# Worked Problems in Binder Design: A Helical Face on a DUF2059 Protein

The target is a DUF2059 domain-containing protein from Alteromonadales; the sequence shown may be one domain of it.

Target sequence: MKKLLLSLVFILSFPANSYADSGVRDSLERMFELTDMQAMIDSSHAQINQMFSQMAKEQNISDEQKVIFEKHRKKLQRMLVESLSWDKIKEPIIEAYSQVYTKAEIDELIVFYESPLGQKMIKKMPELMQVSMQVMQETSMSLIPQMQALQEEFQRELREQEEI

The binder is a 72-residue minibinder, whose helices 1 and 2 face the target.

Starting binder sequence: SLEEAEREIEEAQKRFREFLEELKKRVEESGSPEVAASAALEAAPGFLHLAKTIAAILGKVLLEEVKEGSRR

The two are predicted to dock like this:
């Protein structure tokens, strides 16, 4: 568990020899404010929590196992939330954007994001992601029984081959 | 198992690095401000998708350990 969490931290630790000067950093921080990066992080934390809750339901575990799972799941979730806090992930995100964009391009993006259309796009993105997650969840829930039926059919065919 | 989880995480990390390289290439080759703006909205969600993938892998390991610990 701790080793895997350190792997997440190592991904977030890009090589230190990449220098985003203060001008590029300031521009990126303004862009992150305009695009409400904290809301994206909060949404991701909520989605992780929902995913863990669904895992416990799907696995048909005993009430005693649910208590144990919930205890350790809460510990895992706290570790993930801390590792994915803005304080921890800001530098690797700045590095990723700096690999893709120059300062001039970031400044142009800021002008666009401040425009009426840019503001509309930014405002709609979280709503679109929430709707998309709901559609994906409903689609997956409809597919799960079908996938289970296919797996049962496959296992039955394997058993019949072994009996012949 | 924890070993399988490590491999899955490494593969997810590799796919994320490939995603960033493709994003960089798309921006450099397009010359279009609209393509650049769209691409800029993809990088952070892409990173957060990697984080969610890792969380899912770790959640599966935890659930396996709970089931095995109780059954044994």
């Amino acid at each position: 568990m701790k080793k895997l969490l350190l792997s997440l931290v190592f991904i977030l630790s890009f090589p230190a020899n990449s220098y985003a000067d203060s001008g590029v950093r300031d521009s990126l921080e303004r862009m992150f404010e305009l695009t409400d990066m904290q809301a994206m992080i909060d949404s991701s934390h909520a989605q992780i929590n929902q995913m863990f809750s669904q895992m416990a339901k799907e696995q048909n575990i005993s009430d005693e196992q649910k208590v144990i799972f919930e205890k350790h799941r809460k510990k895992l979730q706290r570790m993930l939330v801390e590792s994915l806090s803005w304080d921890k992930i800001k530098e690797p995100i700045i590095e990723a954007y700096s690999q893709v964009y120059t300062k001039a391009e970031i400044d142009e993006l800021i002008v666009f994001y401040e425009s009426p259309l840019g503001q509309k796009m930014i405002k709609k993105m979280p709503e679109l992601m929430q709707v998309s997650m709901q559609v994906m969840q409903e689609t997956s829930m409809s597919l799960i029984p079908q996938m289970q039926a296919l797996q049962e059919e496959f296992q039955r065919e394997l058993r019949e081959q072994e009996e012949i | 198992s924890l070993e399988e989880a490590e491999r899955e995480i490494e593969e997810a990390q590799k796919r994320f690095r490939e995603f960033l390289e493709e994003l960089k290439k798309r921006v450099e080759e397009s010359g279009s401000p609209e393509v650049a703006a769209s691409a800029a909205l993809e990088a952070a969600p892409g990173f957060l998708h990697l984080a969610k993938t890792i969380a899912a892998i770790l959640g599966k390991v935890l659930l396996e350990e709970v089931k095995e610990g109780s059954r044994r």

The site is mostly helical and rich in greasy side chains. Target M37, M40, Y97, F112 and M125 lie on helices, while target Q59, I61 and Y101 lie in loops. Charged and polar groups such as target E105, Q47 and R73 are scattered among them. In the starting design, helix 2 of the binder supplies most of the contacts and helix 1 adds a few near target A96, V100 and Y101.

Nothing here has been tested at the bench: the structures are computed, and so is every effect on binding. Each problem changes the baseline, meaning the best design so far, and asks how the variant compares with it.

## 1. A36→I / V66→L

Both positions are on helix 2 of the binder. The backbone of A36 hydrogen-bonds to target Y101, and V66 touches target Q65, I68 and F69. What is the expected binding outcome of A36→I / V66→L?

Prediction: Probably unchanged binding, so the baseline stays. I36 keeps the backbone hydrogen bond and adds side-chain contact with target Y101, while L66 touches the same three residues as V66. Binder L63 loses target I61, and S70 loses target Q65. Both replacements keep or add greasy surface, which may offset these small losses.

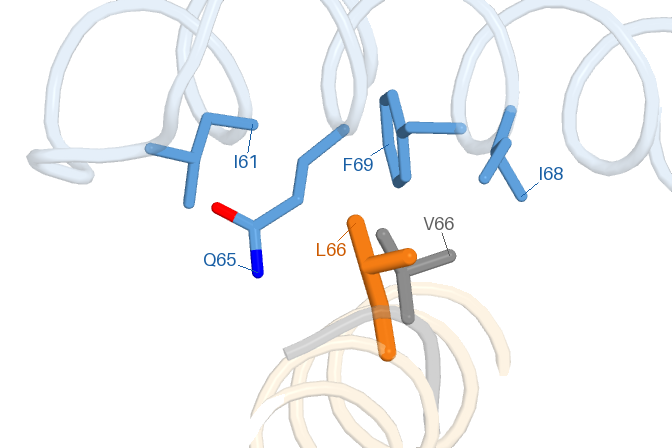
Close-up of V66→L, with the old side chain in gray, the new one in orange and target residues I61, Q65, I68 and F69 in blue. Each close-up shows one of several predicted models, with close polar atoms joined by dashes; the text goes by what most predictions agree on, which may be fewer bonds.

## 2. E6→Q / I9→V

These are helix 1 positions. E6 lies only loosely near target K3, and I9 has no lasting contact with the target. Is binding lost with E6→Q / I9→V?

Prediction: No, it should be preserved, and the baseline is kept. Neither Q6 nor V9 makes a lasting contact, and elsewhere binder L63 loses target I61. The likely reason is that neither original side chain contributes much to the interface.

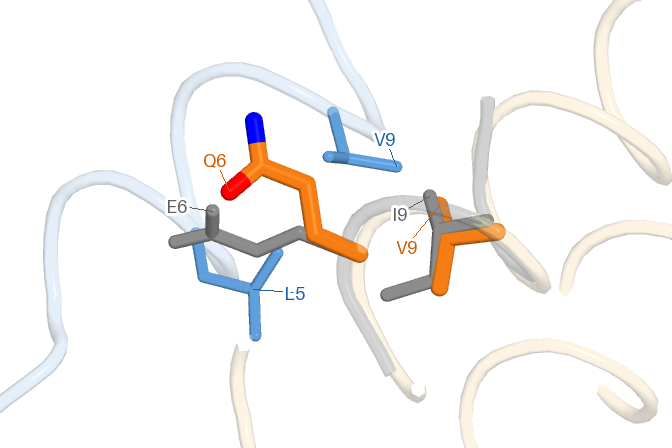
Close-up of E6→Q / I9→V, with the old binder laid onto the new pose and target residues L5 and V9 drawn.

## 3. A55→Y / L63→K

On helix 2, A55 sits against target I48 and L80, and L63 against target Q59, I61 and F69. Could A55→Y / L63→K weaken the interaction with the target?

Prediction: Yes, it likely weakens it, and by a large margin. The baseline is unchanged. The model does not settle on a trustworthy placement for this variant, so its new contacts cannot be read. Tyrosine is far larger than alanine and lysine brings charge to a greasy spot; either could be disruptive, and the pair does not show which matters more.

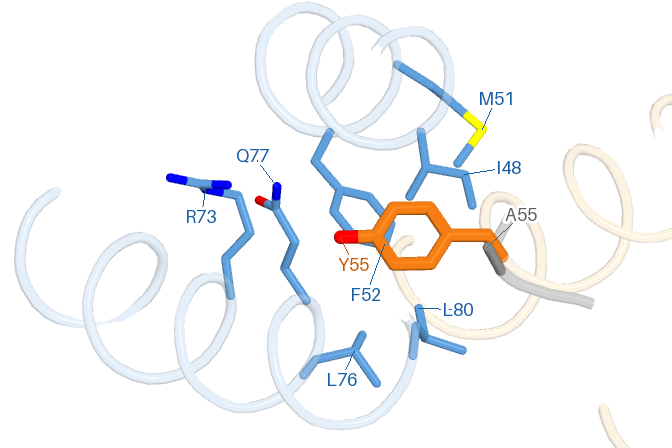
Close-up of A55→Y, with the variant laid onto the earlier design's pose and target residues I48, M51, F52, R73, L76, Q77 and L80 drawn.

## 4. A51→M / G59→Y

A51 on helix 2 rests against target L84. G59, further along the same helix, lies loosely near target F52, M55, F69 and L76. Does the A51→M / G59→Y variant still hold onto the target as well as before?

Prediction: No, it is expected to hold on less well, so the baseline stands. The computed pose is too uncertain to assign new contacts. Both replacements put a much larger side chain where a small one faces the target, so crowding is a plausible cause, though the two cannot be separated.

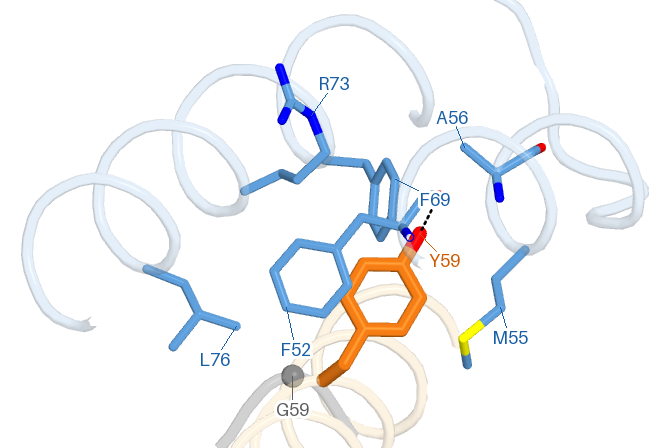
Close-up of G59→Y, with target residues F52, M55, A56, F69, R73 and L76 drawn.

## 5. L48→K / L62→F

Both leucines are on helix 2. L48 touches target M40 and S44, and L62 touches target F69, H72 and R73. How would you characterise the impact of L48→K / L62→F on the bound state?

Prediction: The bound state is expected to be destabilised, and the variant is set aside. Again no reliable pose emerges from which to read contacts. A charged lysine beside target M40 is a poor chemical match, and phenylalanine is bulkier than leucine; the drop may come from either or both.

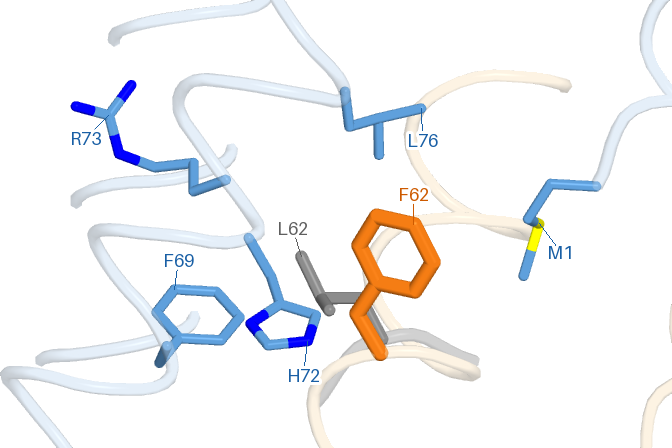
Close-up of L62→F, with target residues M1, F69, H72, R73 and L76 drawn.

## 6. L50→A / L63→K

L50 on helix 2 has no lasting contact with the target. L63 touches target Q59, I61 and F69. Does L50→A / L63→K compromise recognition of the target?

Prediction: No, recognition is expected to be unaffected, and the baseline remains. K63 exchanges its old partners for target M55 and a salt bridge with target E58. Binder L62 gains target L76, while K67 loses both its hydrogen bond to target Q59 and its contact with target I61. The new charge pairing may compensate for the lost greasy contacts.

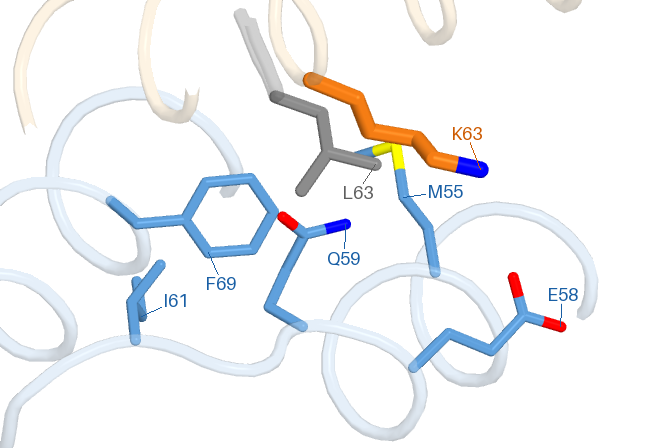
Close-up of L63→K, with target residues M55, E58, Q59, I61 and F69 drawn.

## 7. K67→E / S70→N

Near the end of helix 2, K67 hydrogen-bonds to target Q59 and touches target I61, while S70 touches target Q65. What is the expected binding outcome of K67→E / S70→N?

Prediction: Probably unchanged binding, with no new baseline. E67 is left only loosely near target Q65, and N70 keeps its contact with that residue. Binder E6 gains a hydrogen bond to target S7, but L63 loses target I61. The contacts of K67 seem to carry little weight, which agrees with their harmless loss in the previous problem.

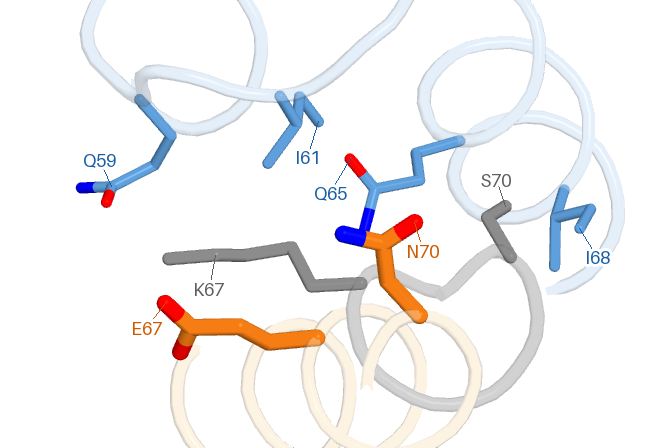
Close-up of K67→E / S70→N, with target residues Q59, I61, Q65 and I68 drawn.

## 8. F47→S / K52→T

F47 on helix 2 lies against target I89 and I93. K52, also on helix 2, touches target S44, Q47 and I48 and hydrogen-bonds to target Q47. Is binding lost with F47→S / K52→T?

Prediction: Yes, binding is expected to decline, and the baseline is retained. The variant's pose is not dependable enough to list contacts. Serine is small and polar where phenylalanine met two isoleucines, and threonine is shorter than lysine, so both changes could contribute.

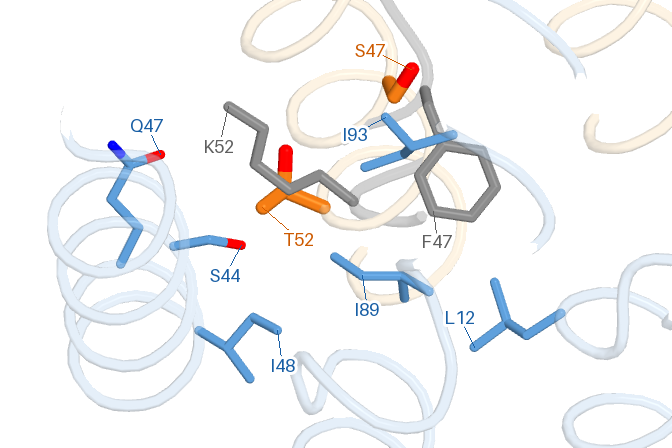
Close-up of F47→S / K52→T, with target residues L12, S44, Q47, I48, I89 and I93 drawn.

## 9. A44→L / L62→S

A44 on helix 2 touches target M37 and Y97. L62 touches target F69, H72 and R73. Could A44→L / L62→S weaken the interaction with the target?

Prediction: Yes, it likely weakens it, so the baseline does not move. Where the new side chains settle is unclear in the model. Leucine may be too large beside target M37 and Y97, while serine gives up greasy surface at position 62; the pair leaves their shares unresolved.

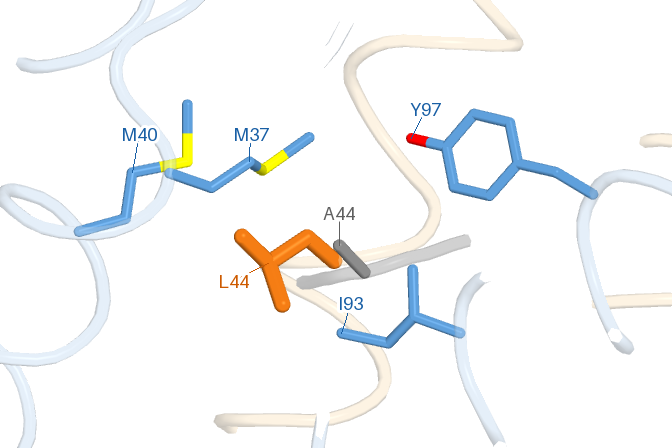
Close-up of A44→L, with target residues M37, M40, I93 and Y97 drawn.

## 10. L41→F / L62→Y

L41 on helix 2 reaches target T35, Y113, M121 and M125, and L62 again meets target F69, H72 and R73. Does the L41→F / L62→Y variant still hold onto the target as well as before?

Prediction: No, it is expected to hold on far less well, and the baseline survives. No firm contacts can be assigned to either new side chain. Both replacements trade leucine for a larger aromatic ring, so poor fit is a reasonable inference, shared between the two positions.

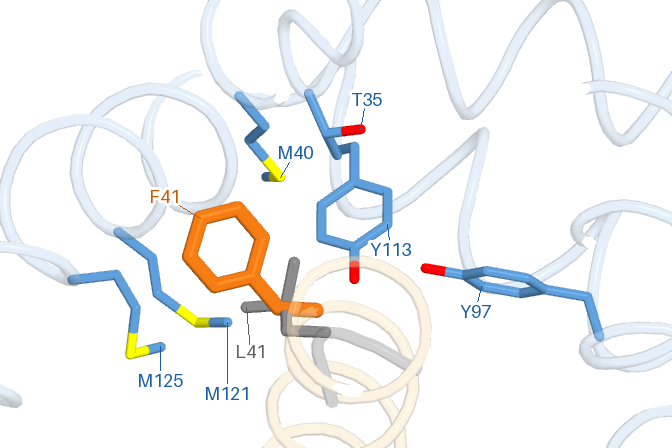
Close-up of L41→F, with target residues T35, M40, Y97, Y113, M121 and M125 drawn.

## 11. A43→I / K60→N

A43 on helix 2 touches only target Y97. K60, further along, lies loosely near target M55. How would you characterise the impact of A43→I / K60→N on the bound state?

Prediction: The bound state is expected to be strongly stabilised, and this variant becomes the new baseline. I43 now touches target A96, Y97, V100 and Y101, while N60 stays as loosely placed as K60 was. Binder F16 gains target A96, and V66 loses target I68. The added greasy surface at 43 is the likelier reason, though the replacements were not tried apart.

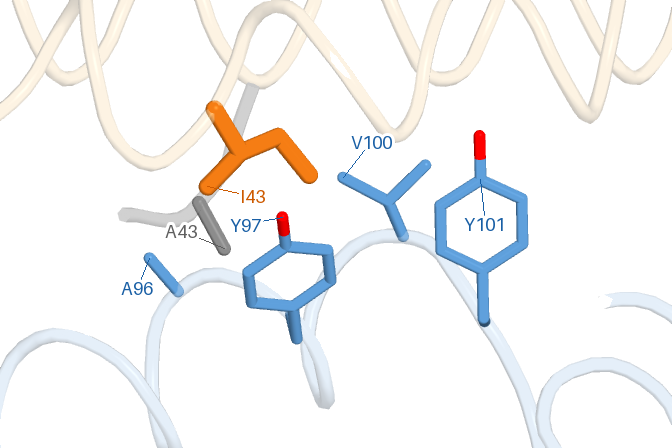
Close-up of A43→I, with target residues A96, Y97, V100 and Y101 drawn.

## 12. L48→V / K52→I

The baseline now carries I43 and N60. Binder L48 touches target M40 and S44; K52 touches target S44, Q47 and I48 and hydrogen-bonds to target Q47. Does L48→V / K52→I compromise recognition of the target?

Prediction: Yes, recognition is expected to be compromised, and the baseline holds. V48 swaps target M40 for M133, while I52 keeps only target Q47, without the hydrogen bond. Binder A37, L41 and I43 each lose a contact, although N60 gains target I144 and V66 regains I68. A shorter side chain at 48 and a lost polar group at 52 both fit the decline.

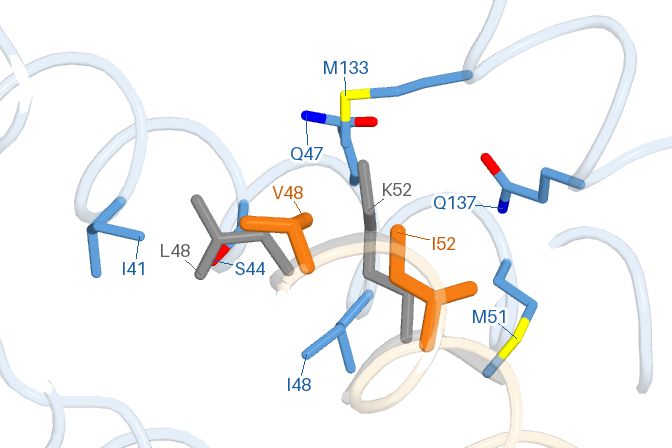
Close-up of L48→V / K52→I, with target residues I41, S44, Q47, I48, M51, M133 and Q137 drawn.

## 13. Q13→K / A36→K

Q13 on helix 1 touches target I11. A36, at the start of the helix 2 contacts, offers its backbone hydrogen bond to target Y101. What is the expected binding outcome of Q13→K / A36→K?

Prediction: Probably improved binding, by a plain margin, and the variant becomes the new baseline. K36 keeps the backbone hydrogen bond and adds a salt bridge with target E105. K13 is only loosely near target F10, I11 and S13. Binder L23 gains target V100, L50 gains F14 and V66 gains I68. Opposite charges at K36 and target E105 offer a likely reason, but the pair is not separated.

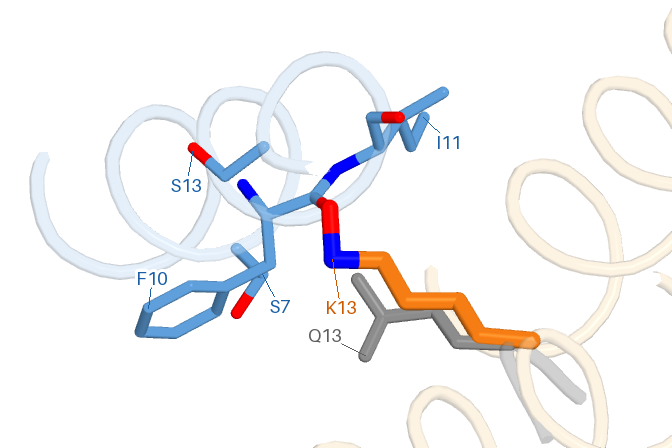
Close-up of Q13→K, with target residues S7, F10, I11 and S13 drawn.

## 14. F47→I / H49→K

The baseline now also carries K13 and K36. In it, binder F47 touches target F14, I89, P92 and I93, and H49 touches target M133, M136 and Q137. Is binding lost with F47→I / H49→K?

Prediction: Yes, binding is expected to decline, so the baseline stays. I47 keeps target I89 and I93 but loses F14 and P92; K49 keeps only M133. Binder F16 also loses target A96, and L23 loses V100. Isoleucine is greasy but smaller than phenylalanine and has no ring, which may explain part of the loss.

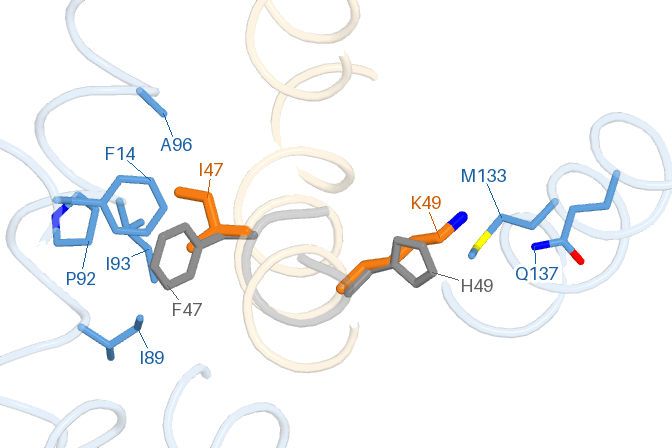
Close-up of F47→I / H49→K, with target residues F14, I89, P92, I93, A96, M133 and Q137 drawn.

## 15. R15→Y / E64→K

R15 on helix 1 is only loosely near target S140, and E64 on helix 2 has no lasting target contact. Could R15→Y / E64→K weaken the interaction with the target?

Prediction: Unlikely; it should stay similar, and the baseline is not replaced. Neither Y15 nor K64 forms a lasting contact. With so little contact before or after, even these large chemical changes have little to act on.

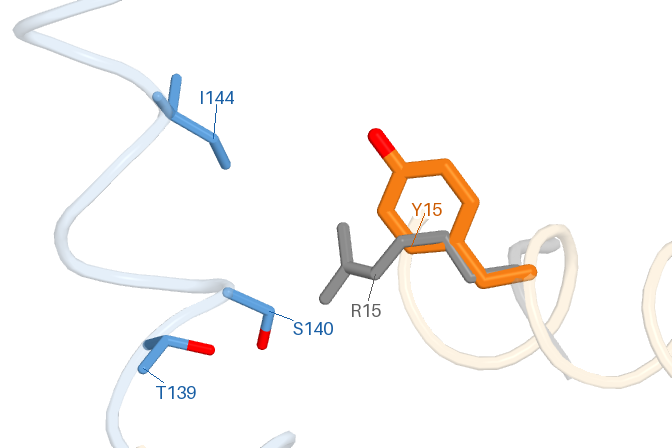
Close-up of R15→Y, with target residues T139, S140 and I144 drawn.

## 16. K36→E / L41→V

K36 pairs its backbone with target Y101 and its side chain with target E105. L41 touches target Y113, M121, I122 and M125. Does the K36→E / L41→V variant still hold onto the target as well as before?

Prediction: No, it is expected to hold on less well, and the baseline is kept. E36 retains the backbone hydrogen bond but puts a negative charge close to target E105 and E108. V41 keeps only target M125. Charge repulsion and reduced greasy contact both suit the result, and their shares are unknown.

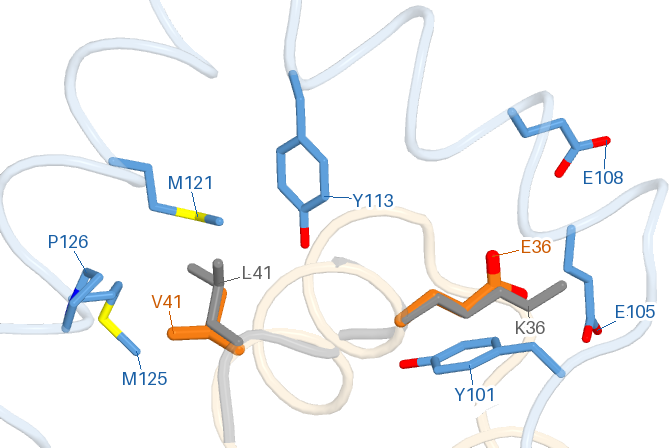
Close-up of K36→E / L41→V, with target residues Y101, E105, E108, Y113, M121, M125 and P126 drawn.

## 17. K36→S / A40→L

K36 has the same two partners as before. A40 on helix 2 makes backbone hydrogen bonds to target Y97 and Y101 and touches Y101. How would you characterise the impact of K36→S / A40→L on the bound state?

Prediction: The bound state is expected to be severely destabilised, and the variant is not carried forward. S36 keeps the backbone hydrogen bond but loses the salt bridge. L40 keeps its backbone bonds and touches target M31, Y97, Y101 and L109. The lost charge pairing fits the direction, but the contacts do not explain so large a drop.

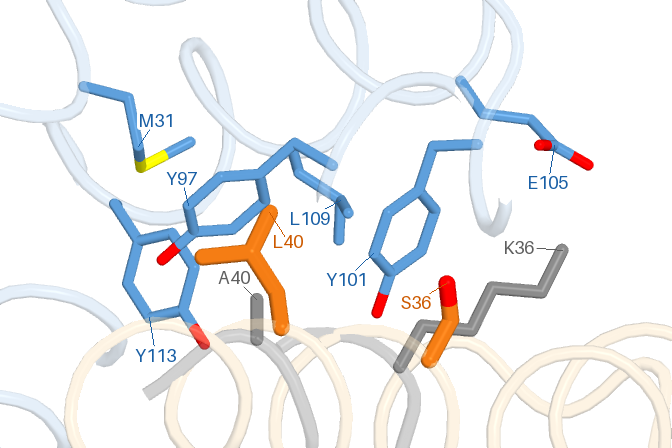
Close-up of K36→S / A40→L, with target residues M31, Y97, Y101, E105, L109 and Y113 drawn.

## The best design

The overall best is the baseline from problem 13. It differs from the starting design by Q13→K, A36→K, A43→I and K60→N, and is predicted to bind far better.

Final binder sequence: SLEEAEREIEEAKKRFREFLEELKKRVEESGSPEVKASAALEIAPGFLHLAKTIAAILGNVLLEEVKEGSRR

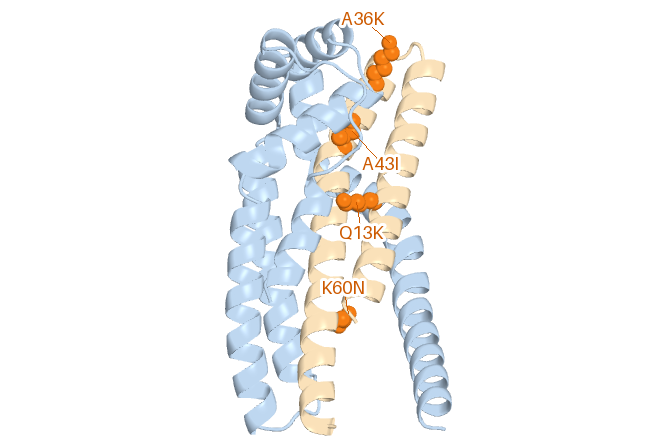
The whole final complex, with the target in pale blue, the binder in pale orange and the side chains that differ from the start as orange spheres.

## What this target wants from a binder

The predictions favor a greasy helix 2 with side chains sized to their surroundings. Position 43 is the clearest opportunity: isoleucine reaches target A96, Y97, V100 and Y101, and its arrival accompanies the largest gain. Leucine is favored at 41, 48 and 62, since every replacement tried there belongs to a weaker variant. Phenylalanine is favored at 47, where both serine and isoleucine accompany declines. These are paired results, so each position's own share remains uncertain.

Small residues look prudent at 40, 44, 51, 55 and 59, because variants that enlarge them all fare worse, again alongside a second change. Extra contacts alone are no guarantee, as L40 shows.

Polar groups seem most useful where they have a partner. Lysine at 36 can pair with target E105; glutamate there faces like charge, and serine gives up the pairing. Lysine at 52 can hydrogen-bond to target Q47, and both variants that replace it decline. Position 63 is more open: lysine is tolerated alongside L50→A, but appears in a much weaker variant alongside A55→Y.

Positions 6, 9, 15, 64, 67 and 70 appear forgiving in the combinations tried, so they are less promising places to seek gains. What the predictions advise against is charge in the greasy centre, bulk where the helix runs close to the target, and negative charge near target E105 and E108.